# Designing a minibinder against a TIGR02444 family protein from Cobetia

Target sequence: MGAYSIGLWDYALSLYALPGEVGSAGNPQPTPDMMSTCLLLQDEAGLDVCELLWIHWLSAHGIALAASPTRLLEDVRDWQGWMTGMLRERRRQLKQELTTLPATQAPAAVQRMERLYQQLKACELSAEQETLAQLEELSPALSSAEGATGLRAPFAHVADPLQAFQQSLALLSGKTTLAVGDHPSARALRRLALARVPAGA

Starting binder, 87 residues: SEERKQRAQERVRELLDEAVETEDPDRAVALVEEADELYDSNNPDDDPSPRYLQILRLQLEAAGDDPERREIIRESVRSSERFRPGS

Co-folded model of the target and the binder:
């Protein structure tokens, strides 16, 4: 029974807790926090944040994708489509409706809809937590025993975390050159790829 | 209005600063929850800032009174440019 040093949900919270960097003389551009980095990738590059967190966590444990994960991820992606994606769409639509309501004309209705908005936010976050739990369950068992020479498809051992993350990302996104250049998405991917969660110290 | 949004952001920043300085874990969570509601009620845009506050609350709840985990979260909030003037 191999075990990861930390569960995926707790890993994601720890990754998000990594500090940003305020601009300085040696690095004049401020570095956004890791959550903003992941959301930029979702919004601008169409990458699924839960899957990014998953491969990042795997890479920290020396695991990468070595083949397309499409069949492996089929049920989790379906779950996200009809649950997380739908909740996010409804939350965003409700926010648009709230911005069009004349607050001076309907304060009680605004208040009721704001409470509904908070409930949708909470449900969306719970659905993301469930997605991470399902991704963790799909992940290979870690074993230090001699009987674990090969990981089941589509997983493989890759000792270097940066290489592991980049390899997995290429298979998830279908793009191997996404991080080239200096535009915001390329910088966000590079920053995420280099981020390291401390080992419980 | 833009003025309401700006005042709400300033108040949110004050709540976050208080949340990282308090020694009471339950008070820290409550301050972040207050910040989240205040921001949502006064920000017409759909942007990622509400998710930051949700995640911050969860980080604080998971850390509880563990001083090492709390300090990591405190440093993250102190270094964040979110809700600061000009952000």
């Amino acid at each position: 029974m191999g075990a990861y040093s930390i569960g995926l949900w707790d890993y994601a919270l720890s990754l998000y807790a990594l500090p940003g960097e305020v601009g300085s003389a040696g690095n004049p551009q401020p570095t956004p926090d890791m959550m903003s980095t992941c959301l930029l990738l979702q919004d601008e590059a169409g990458l699924d944040v839960c899957e990014l967190l998953w491969i990042h966590w795997l890479s920290a444990h020396g695991i990468a994708l070595a083949a397309s994960p499409t069949r492996l991820l089929e049920d989790v992606r379906d779950w996200q489509g009809w649950m997380t994606g739908m909740l996010r769409e409804r939350r965003r639509q409700l926010k648009q409706e709230l911005t069009t309501l004349p607050a001076t004309q309907a304060p009680a209705a605004v208040q009721r809809m704001e409470r509904l908005y908070q409930q949708l936010k909470a449900c969306e976050l719970s659905a993301e937590q469930e997605t991470l739990a399902q991704l963790e369950e799909l992940s290979p068992a870690l074993s230090s025993a001699e009987g674990a020479t090969g990981l089941r498809a589509p997983f493989a051992h890759v000792a270097d975390p940066l290489q592991a993350f980049q390899q997995s990302l290429a298979l998830l996104s279908g793009k191997t050159t996404l991080a080239v250049g200096d535009h915001p998405s390329a910088r966000a991917l590079r920053r995420l790829a280099l981020a390291r969660v401390p080992a419980g110290a | 209005s833009e003025e309401r949004k700006q005042r709400a952001q300033e108040r949110v920043r004050e709540l976050l600063d208080e949340a990282v300085e308090t020694e009471d874990p339950d008070r820290a969570v409550a301050l972040v929850e207050e910040a989240d509601e205040l921001y949502d009620s006064n920000n017409p845009d759909d942007d990622p800032s509400p998710r930051y506050l949700q995640i911050l609350r969860l980080q604080l709840e998971a850390a509880g009174d563990d001083p090492e985990r709390r300090e990591i979260i405190r440093e993250s909030v102190r270094s964040s440019e979110r809700f600061r003037p000009g952000s």

The site on this TIGR02444 family protein combines a nonpolar surface, including Leu13, Tyr16, Met35 and Leu125, with charged residues such as Asp33, Lys95, Lys121 and Glu128. The starting binder lays helix 3 along the nonpolar surface and turns the aspartates of helix 2 toward the target's lysines, while helix 4 and the loops add further contacts.

Nothing here is measured: all structures and effects on binding are a model's predictions. Each round makes one or more replacements in the working design, the best binder up to that point.

## Round 1: S41E

Q: Does S41E reduce how well the binder holds onto the target?

A: No, the predicted hold is about the same. In binder helix 2, Ser41 hydrogen bonds to target Glu114. Glu41 rests against that residue instead, bringing like charges together. The added contact may offset the repulsion. The working design keeps serine.

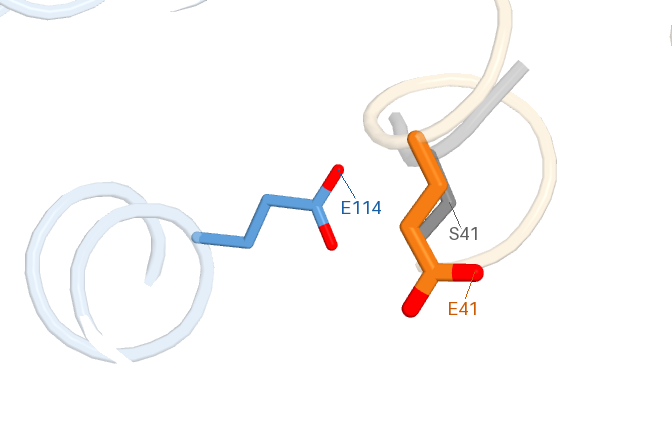
S41E beside target Glu114, with the old side chain in gray, the new one in orange and the target in blue. These views use one predicted model apiece and draw its polar contacts as dashes; the discussion ignores those that don't recur across predictions.

## Round 2: A62R/E75A/E81G

Q: Where does A62R/E75A/E81G land relative to the working design?

A: Above it, by prediction, and all three replacements carry forward. Ala62 in binder helix 3 only grazes target Leu13, whereas Arg62 lies against target Asp10 and Leu13 and hydrogen bonds to Ser14. Binder positions 75 and 81 make little contact before or after. Arginine's reach is a plausible explanation, though this round does not isolate it.

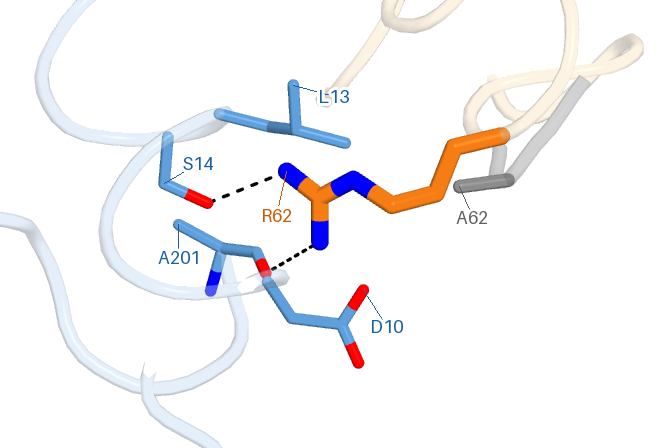
A62R with target Asp10, Leu13, Ser14 and Ala201.

## Round 3: E37Y/R62S/R69M

Q: What verdict would you give E37Y/R62S/R69M for binding?

A: Neutral; predicted binding is roughly flat, and the working design stays. Binder Ser62 gives up arginine's packing and its bond to target Ser14, while Met69 in helix 4 loses a hydrogen bond to the target's Ala201 backbone. Gains in binder helix 2 may compensate: Tyr37 meets target Glu114, and Asp40 adds a salt bridge to target Lys95.

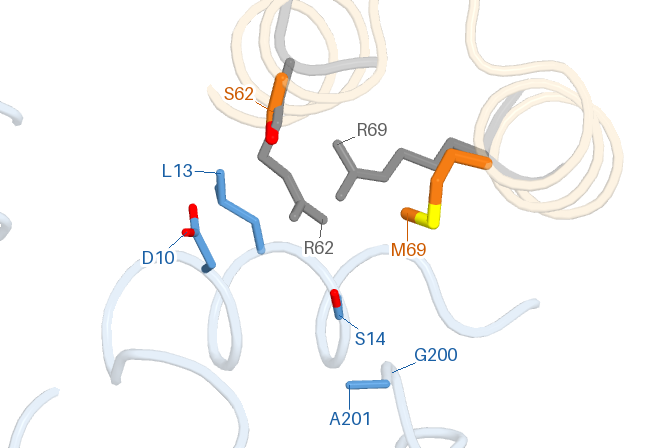
R62S and R69M with target Asp10, Leu13, Ser14, Gly200 and Ala201.

## Round 4: Q54Y/Q59V/R69Y

Q: Does Q54Y/Q59V/R69Y loosen the binder's hold?

A: Yes, the predicted hold is greatly reduced, and the variant is dropped. Binder Gln54, Gln59 and Arg69 hydrogen bond to the target backbone at Lys121, Leu13 and Ala201, respectively. Disrupting those bonds may be costly, but the variant cannot be placed reliably, so its contacts are unknown.

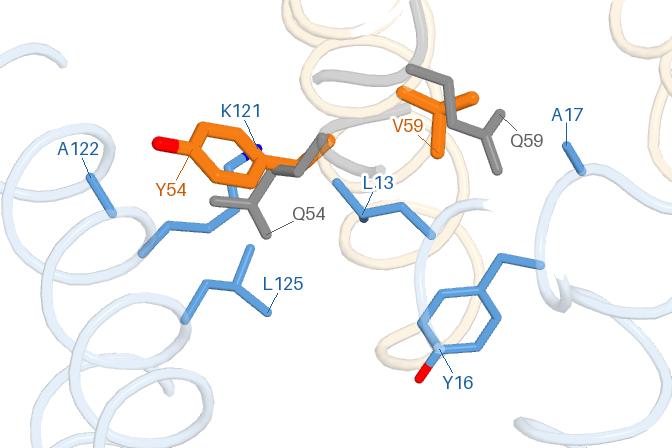
Q54Y and Q59V with target Leu13, Tyr16, Ala17, Lys121, Ala122 and Leu125.

## Round 5: S49D

Q: Where does S49D stand against the working design?

A: Above it in predicted binding, so Asp49 is kept. In the binder loop before helix 3, Ser49 has no lasting target contact, while Asp49 rests on target Leu39. Binder Arg62 meanwhile slips off target Leu13. A charged side chain meeting a leucine does not readily explain the gain.

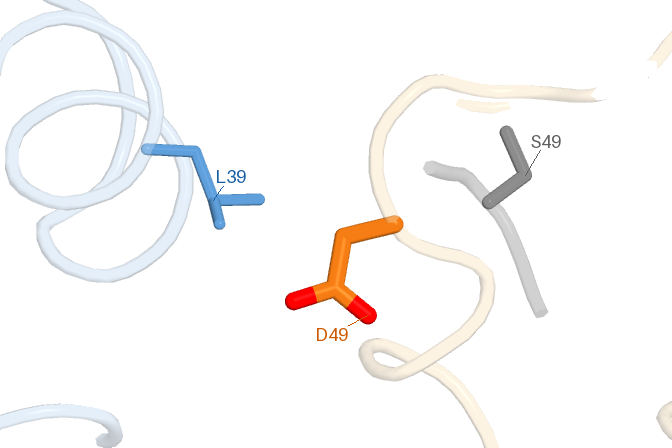
S49D near target Leu39, with the old binder laid onto the new pose.

## Round 6: N43W/Q54D/R62N

Q: What is the verdict on N43W/Q54D/R62N?

A: Strongly unfavourable; predicted binding falls steeply, and nothing is kept. Binder Trp43 preserves the loop's backbone hydrogen bond to target Lys95. Binder Asp54 forms a salt bridge with target Lys121 but gives up glutamine's packing and hydrogen bond, and Asn62 loses touch with the target. Binder Asp46 and Arg51 also lose salt bridges. The shorter side chains at 54 and 62 may lack the necessary reach.

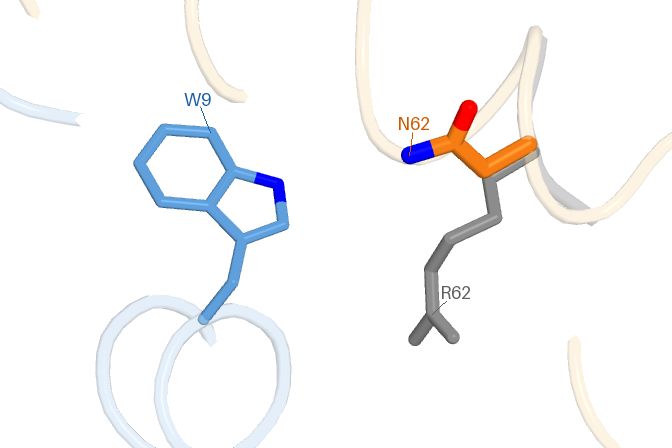
R62N near target Trp9, with the old binder laid onto the new pose.

## Round 7: P25L

Q: May I ask whether P25L weakens the hold on the target?

A: Yes, the modelled hold is far weaker, so proline stays. Neither residue at this position in binder helix 2 has a steady target contact, yet binder Arg51 loses its contacts with target Met35, Glu124 and Leu125. The effect appears indirect, perhaps because proline's restricted backbone helps set the binder's shape.

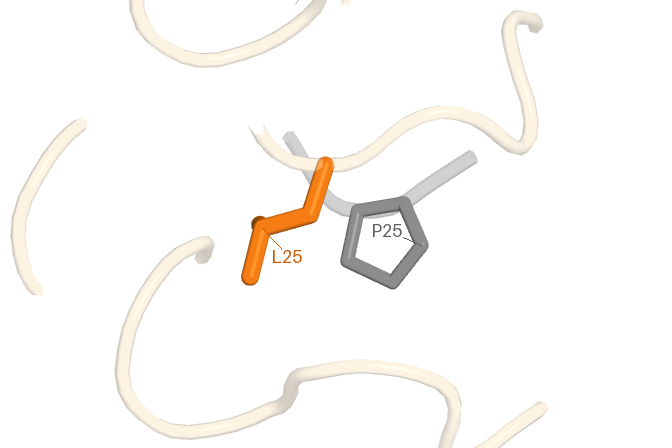
P25L, with no target residue close enough to be drawn.

## Round 8: P50D/S76L/F83Y

Q: Where does P50D/S76L/F83Y land relative to the working design?

A: Far below it in the prediction, and it is set aside. Binder loop residues Pro50 and Phe83 have little or no target contact. Ser76 in helix 4 hydrogen bonds to the target's Ala17 backbone, which a leucine side chain cannot do. With no dependable structure for the new complex, the cause remains open.

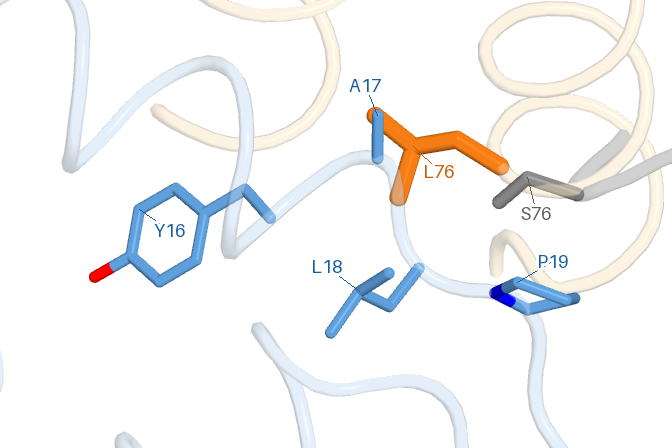
S76L with target Tyr16, Ala17, Leu18 and Pro19, the variant laid onto the earlier design's pose.

## Round 9: D36Q/P50W/S76F

Q: How would you judge D36Q/P50W/S76F for binding?

A: Unfavourable; computed binding goes down, and the working design stays. Binder Trp50 gains contacts with target Arg91, Tyr117 and Lys121. However, binder Gln36 loses the salt bridge to target Lys121, and Phe76 touches target Ala17 without serine's hydrogen bond. The added bulk apparently does not repay the lost polar pairings.

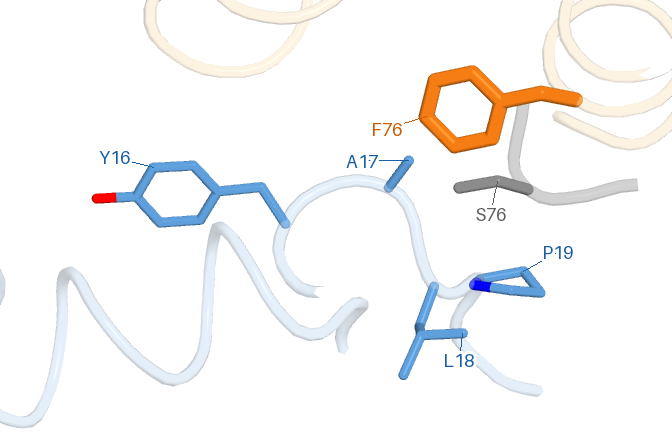
S76F with target Tyr16, Ala17, Leu18 and Pro19.

## Round 10: L16I/E37R/L58A

Q: Where does L16I/E37R/L58A stand against the working design?

A: Above it in predicted binding, and all three carry forward. Binder Arg37 settles against target Gln118, which glutamate only brushed. Binder Ala58 gives up target Trp9 but keeps Leu13, and binder Arg62 regains that same leucine. Ile16, in binder helix 1, has no steady target contact. A smaller residue at 58 may help helix 3 seat, but no replacement can be credited alone.

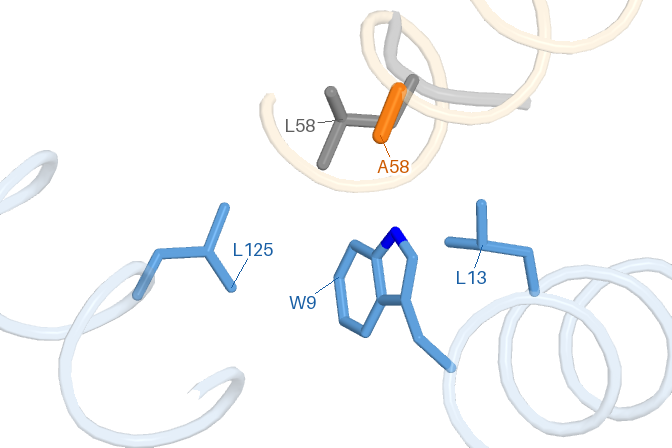
L58A with target Trp9, Leu13 and Leu125.

## Round 11: D36L/Y52R/R82V

Q: Does D36L/Y52R/R82V reduce the binder's hold?

A: Yes, the predicted hold is reduced, and none is adopted. Arg52 in binder helix 3 keeps tyrosine's contact with target Met35 and adds a salt bridge to target Asp33. But binder Val82 loses arginine's links to target Asp33 and Ser36, and Leu36 cannot pair with target Lys121. Those losses seem to outweigh the new bridge.

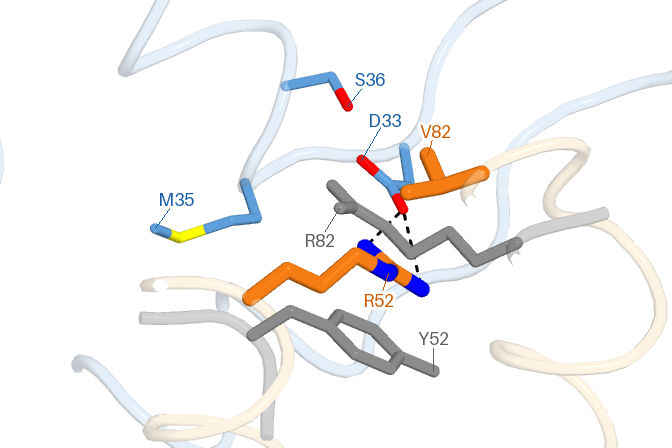
Y52R and R82V with target Asp33, Met35 and Ser36.

## Round 12: N43W/A58V/Q59W

Q: Where does N43W/A58V/Q59W land relative to the working design?

A: Far below it, as modelled, and it is dropped. Binder Val58 still meets target Leu13, and Trp59 keeps its hydrogen bond there while adding target Tyr16 and Ala17. Yet binder Trp43 loses the backbone bond to target Lys95, and Arg62 loses contacts with target Asp10, Ser14 and Ala201. Extra bulk in helix 3 may push the arginine out of place.

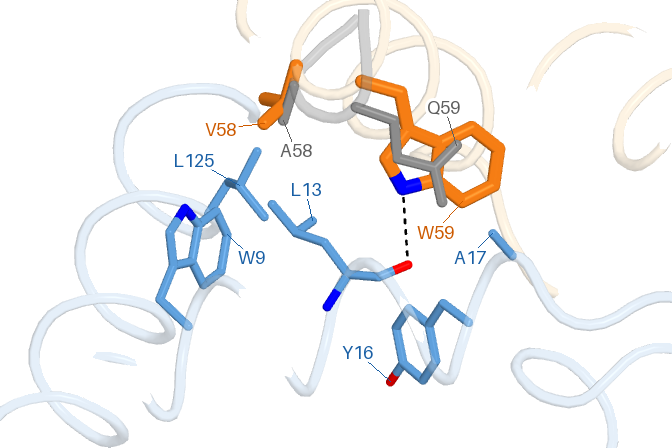
Q59W and A58V with target Trp9, Leu13, Tyr16, Ala17 and Leu125.

## Round 13: Q54M

Q: What verdict would you give Q54M?

A: Neutral; expected binding is about level, and glutamine stays. Binder Met54 loses the hydrogen bond to the target's Lys121 backbone, but still lies along target Lys121 and Leu125 and adds Ala122. Packing by a flexible side chain of similar length can apparently stand in for that bond.

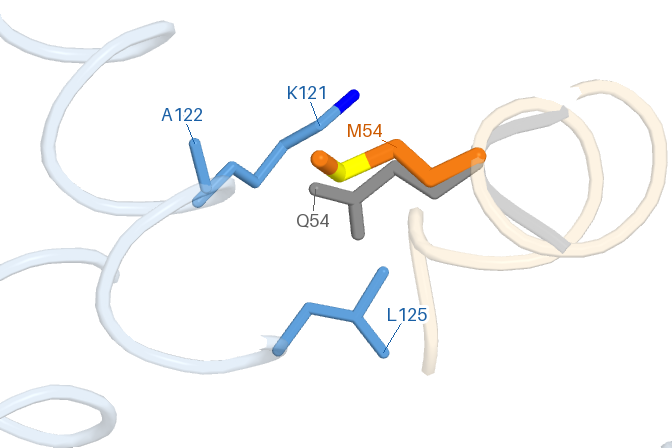
Q54M with target Lys121, Ala122 and Leu125.

## Round 14: D40A/R62G/R69L

Q: Does D40A/R62G/R69L weaken the hold on the target?

A: Yes, the predicted hold drops sharply, and the variant is discarded. Binder Ala40 keeps its backbone bond to target Lys95 but loses aspartate's bonds to target Gln118 and Lys121. Binder Gly62 loses all of arginine's contacts, while position 69 had little to lose. Polar links vanish from helices 2 and 3 together, so their costs cannot be separated.

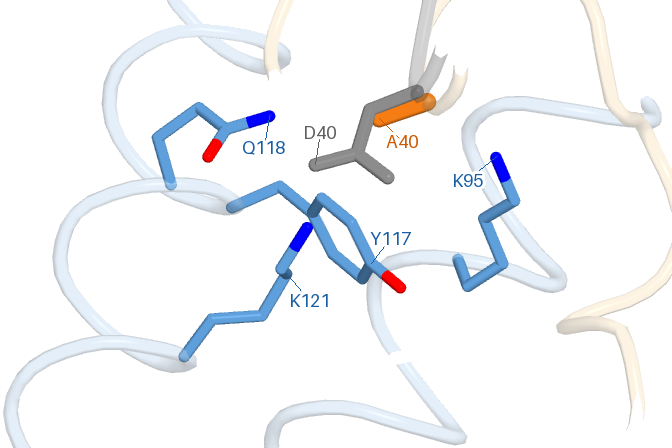
D40A with target Lys95, Tyr117, Gln118 and Lys121.

## Round 15: R62E

Q: Where does R62E stand against the working design?

A: Far below it in predicted binding, so arginine stays. Binder Arg62 forms a salt bridge with target Asp10 and hydrogen bonds to target Ser14 and the Ala201 backbone. Glu62 retains only the packing against target Leu13 and puts a negative charge beside Asp10. Repulsion and lost bonds probably both contribute.

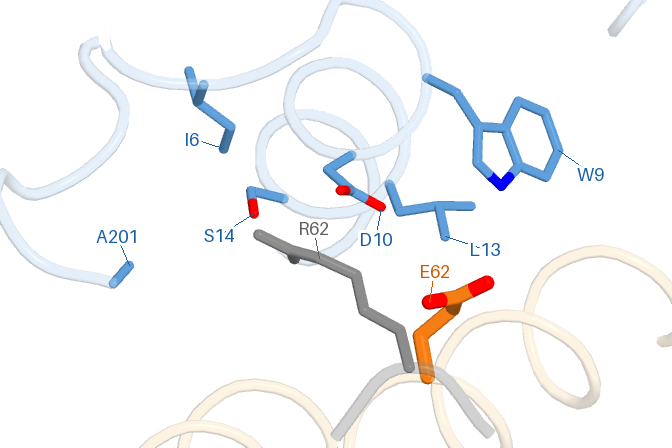
R62E with target Ile6, Trp9, Asp10, Leu13, Ser14 and Ala201.

## Round 16: Q54V/E68T/I72W

Q: What is the verdict on Q54V/E68T/I72W?

A: Unfavourable; modelled binding goes down, and nothing carries forward. In binder helix 4, Trp72 extends beyond isoleucine's contact with target Ala201 to Ala17, Leu18, Pro198 and the Ser14 backbone, while position 68 remains peripheral. Binder Val54 keeps its packing but loses the bond to the target's Lys121 backbone. That loss or poorly accommodated bulk could be responsible.

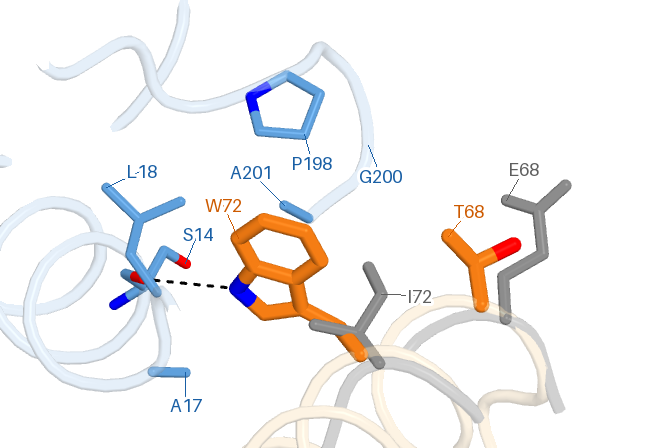
I72W and E68T with target Ser14, Ala17, Leu18, Pro198, Gly200 and Ala201.

## Round 17: D40L/I55V/Q59V

Q: Does D40L/I55V/Q59V loosen the binder's hold?

A: Yes, the predicted hold is far weaker, and the working design stays. Binder Asp40 pairs with target Lys121, Ile55 sits among target Leu13, Tyr16 and Met35, and Gln59 bonds to the target's Leu13 backbone. The replacements remove polar groups and trim nonpolar bulk, but the variant's placement is too uncertain to show which matters.

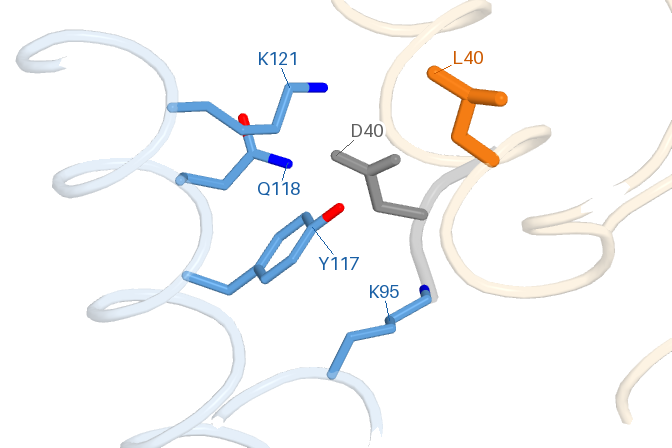
D40L with target Lys95, Tyr117, Gln118 and Lys121, the variant laid onto the earlier design's pose.

## Round 18: D36L/D40S/S41E

Q: Where does D36L/D40S/S41E land relative to the working design?

A: Far below it, by prediction, and it is not kept. No reliable bound arrangement emerges. S41E alone made little difference earlier, so suspicion falls on removing binder Asp36 and Asp40, the acidic partners of target Lys121.

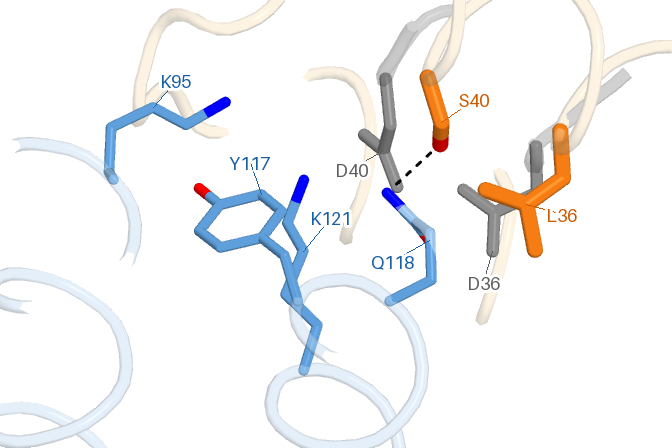
D40S and D36L with target Lys95, Tyr117, Gln118 and Lys121.

## The final design: L16I/E37R/S49D/L58A/A62R/E75A/E81G

The best design combines rounds 2, 5 and 10, and is predicted to bind far better than the start, with a confidently modelled interface.

Final sequence: SEERKQRAQERVRELIDEAVETEDPDRAVALVEEADRLYDSNNPDDDPDPRYLQILRAQLERAGDDPERREIIRASVRSSGRFRPGS

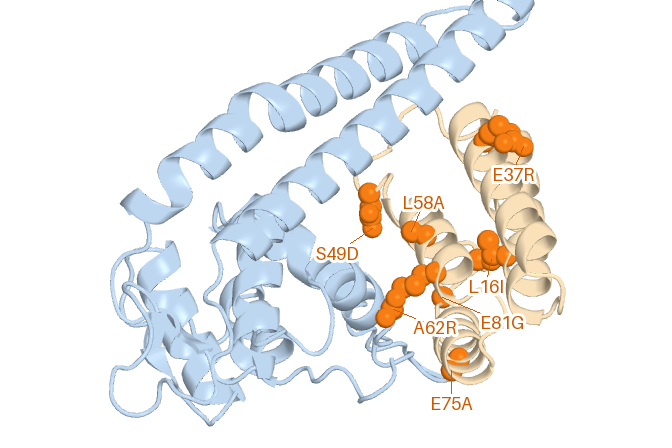
The whole final complex, with the target in pale blue, the binder in pale orange and side chains that differ from the start as orange spheres.

## What this target wants from a binder

Along binder helix 3, the predictions favour nonpolar packing bordered by polar bonds. Tyr52, Ile55 and a small Ala58 cover the target surface around Leu13, Tyr16 and Met35, with binder Gln59 bonding to the target backbone. Position 54 suits a long, flexible glutamine or methionine. At 62, arginine is favoured beside target Asp10 and Ser14, although serine is tolerated in one combination.

Elsewhere, the predictions favour aspartates at binder positions 36 and 40 facing target Lys121, serine at 76 for the target's Ala17 backbone, and arginine at 82 for target Asp33. These preferences, like those at 52, 55, 58 and 59, rest on combined replacements. Single replacements support Pro25 over leucine and Asp49 over serine, although direct contacts explain neither well.

The predictions argue against a negative charge at binder position 62, against stripping the aspartates that face target Lys121, and against accepting bulky aromatic contacts at the expense of existing hydrogen bonds and salt bridges.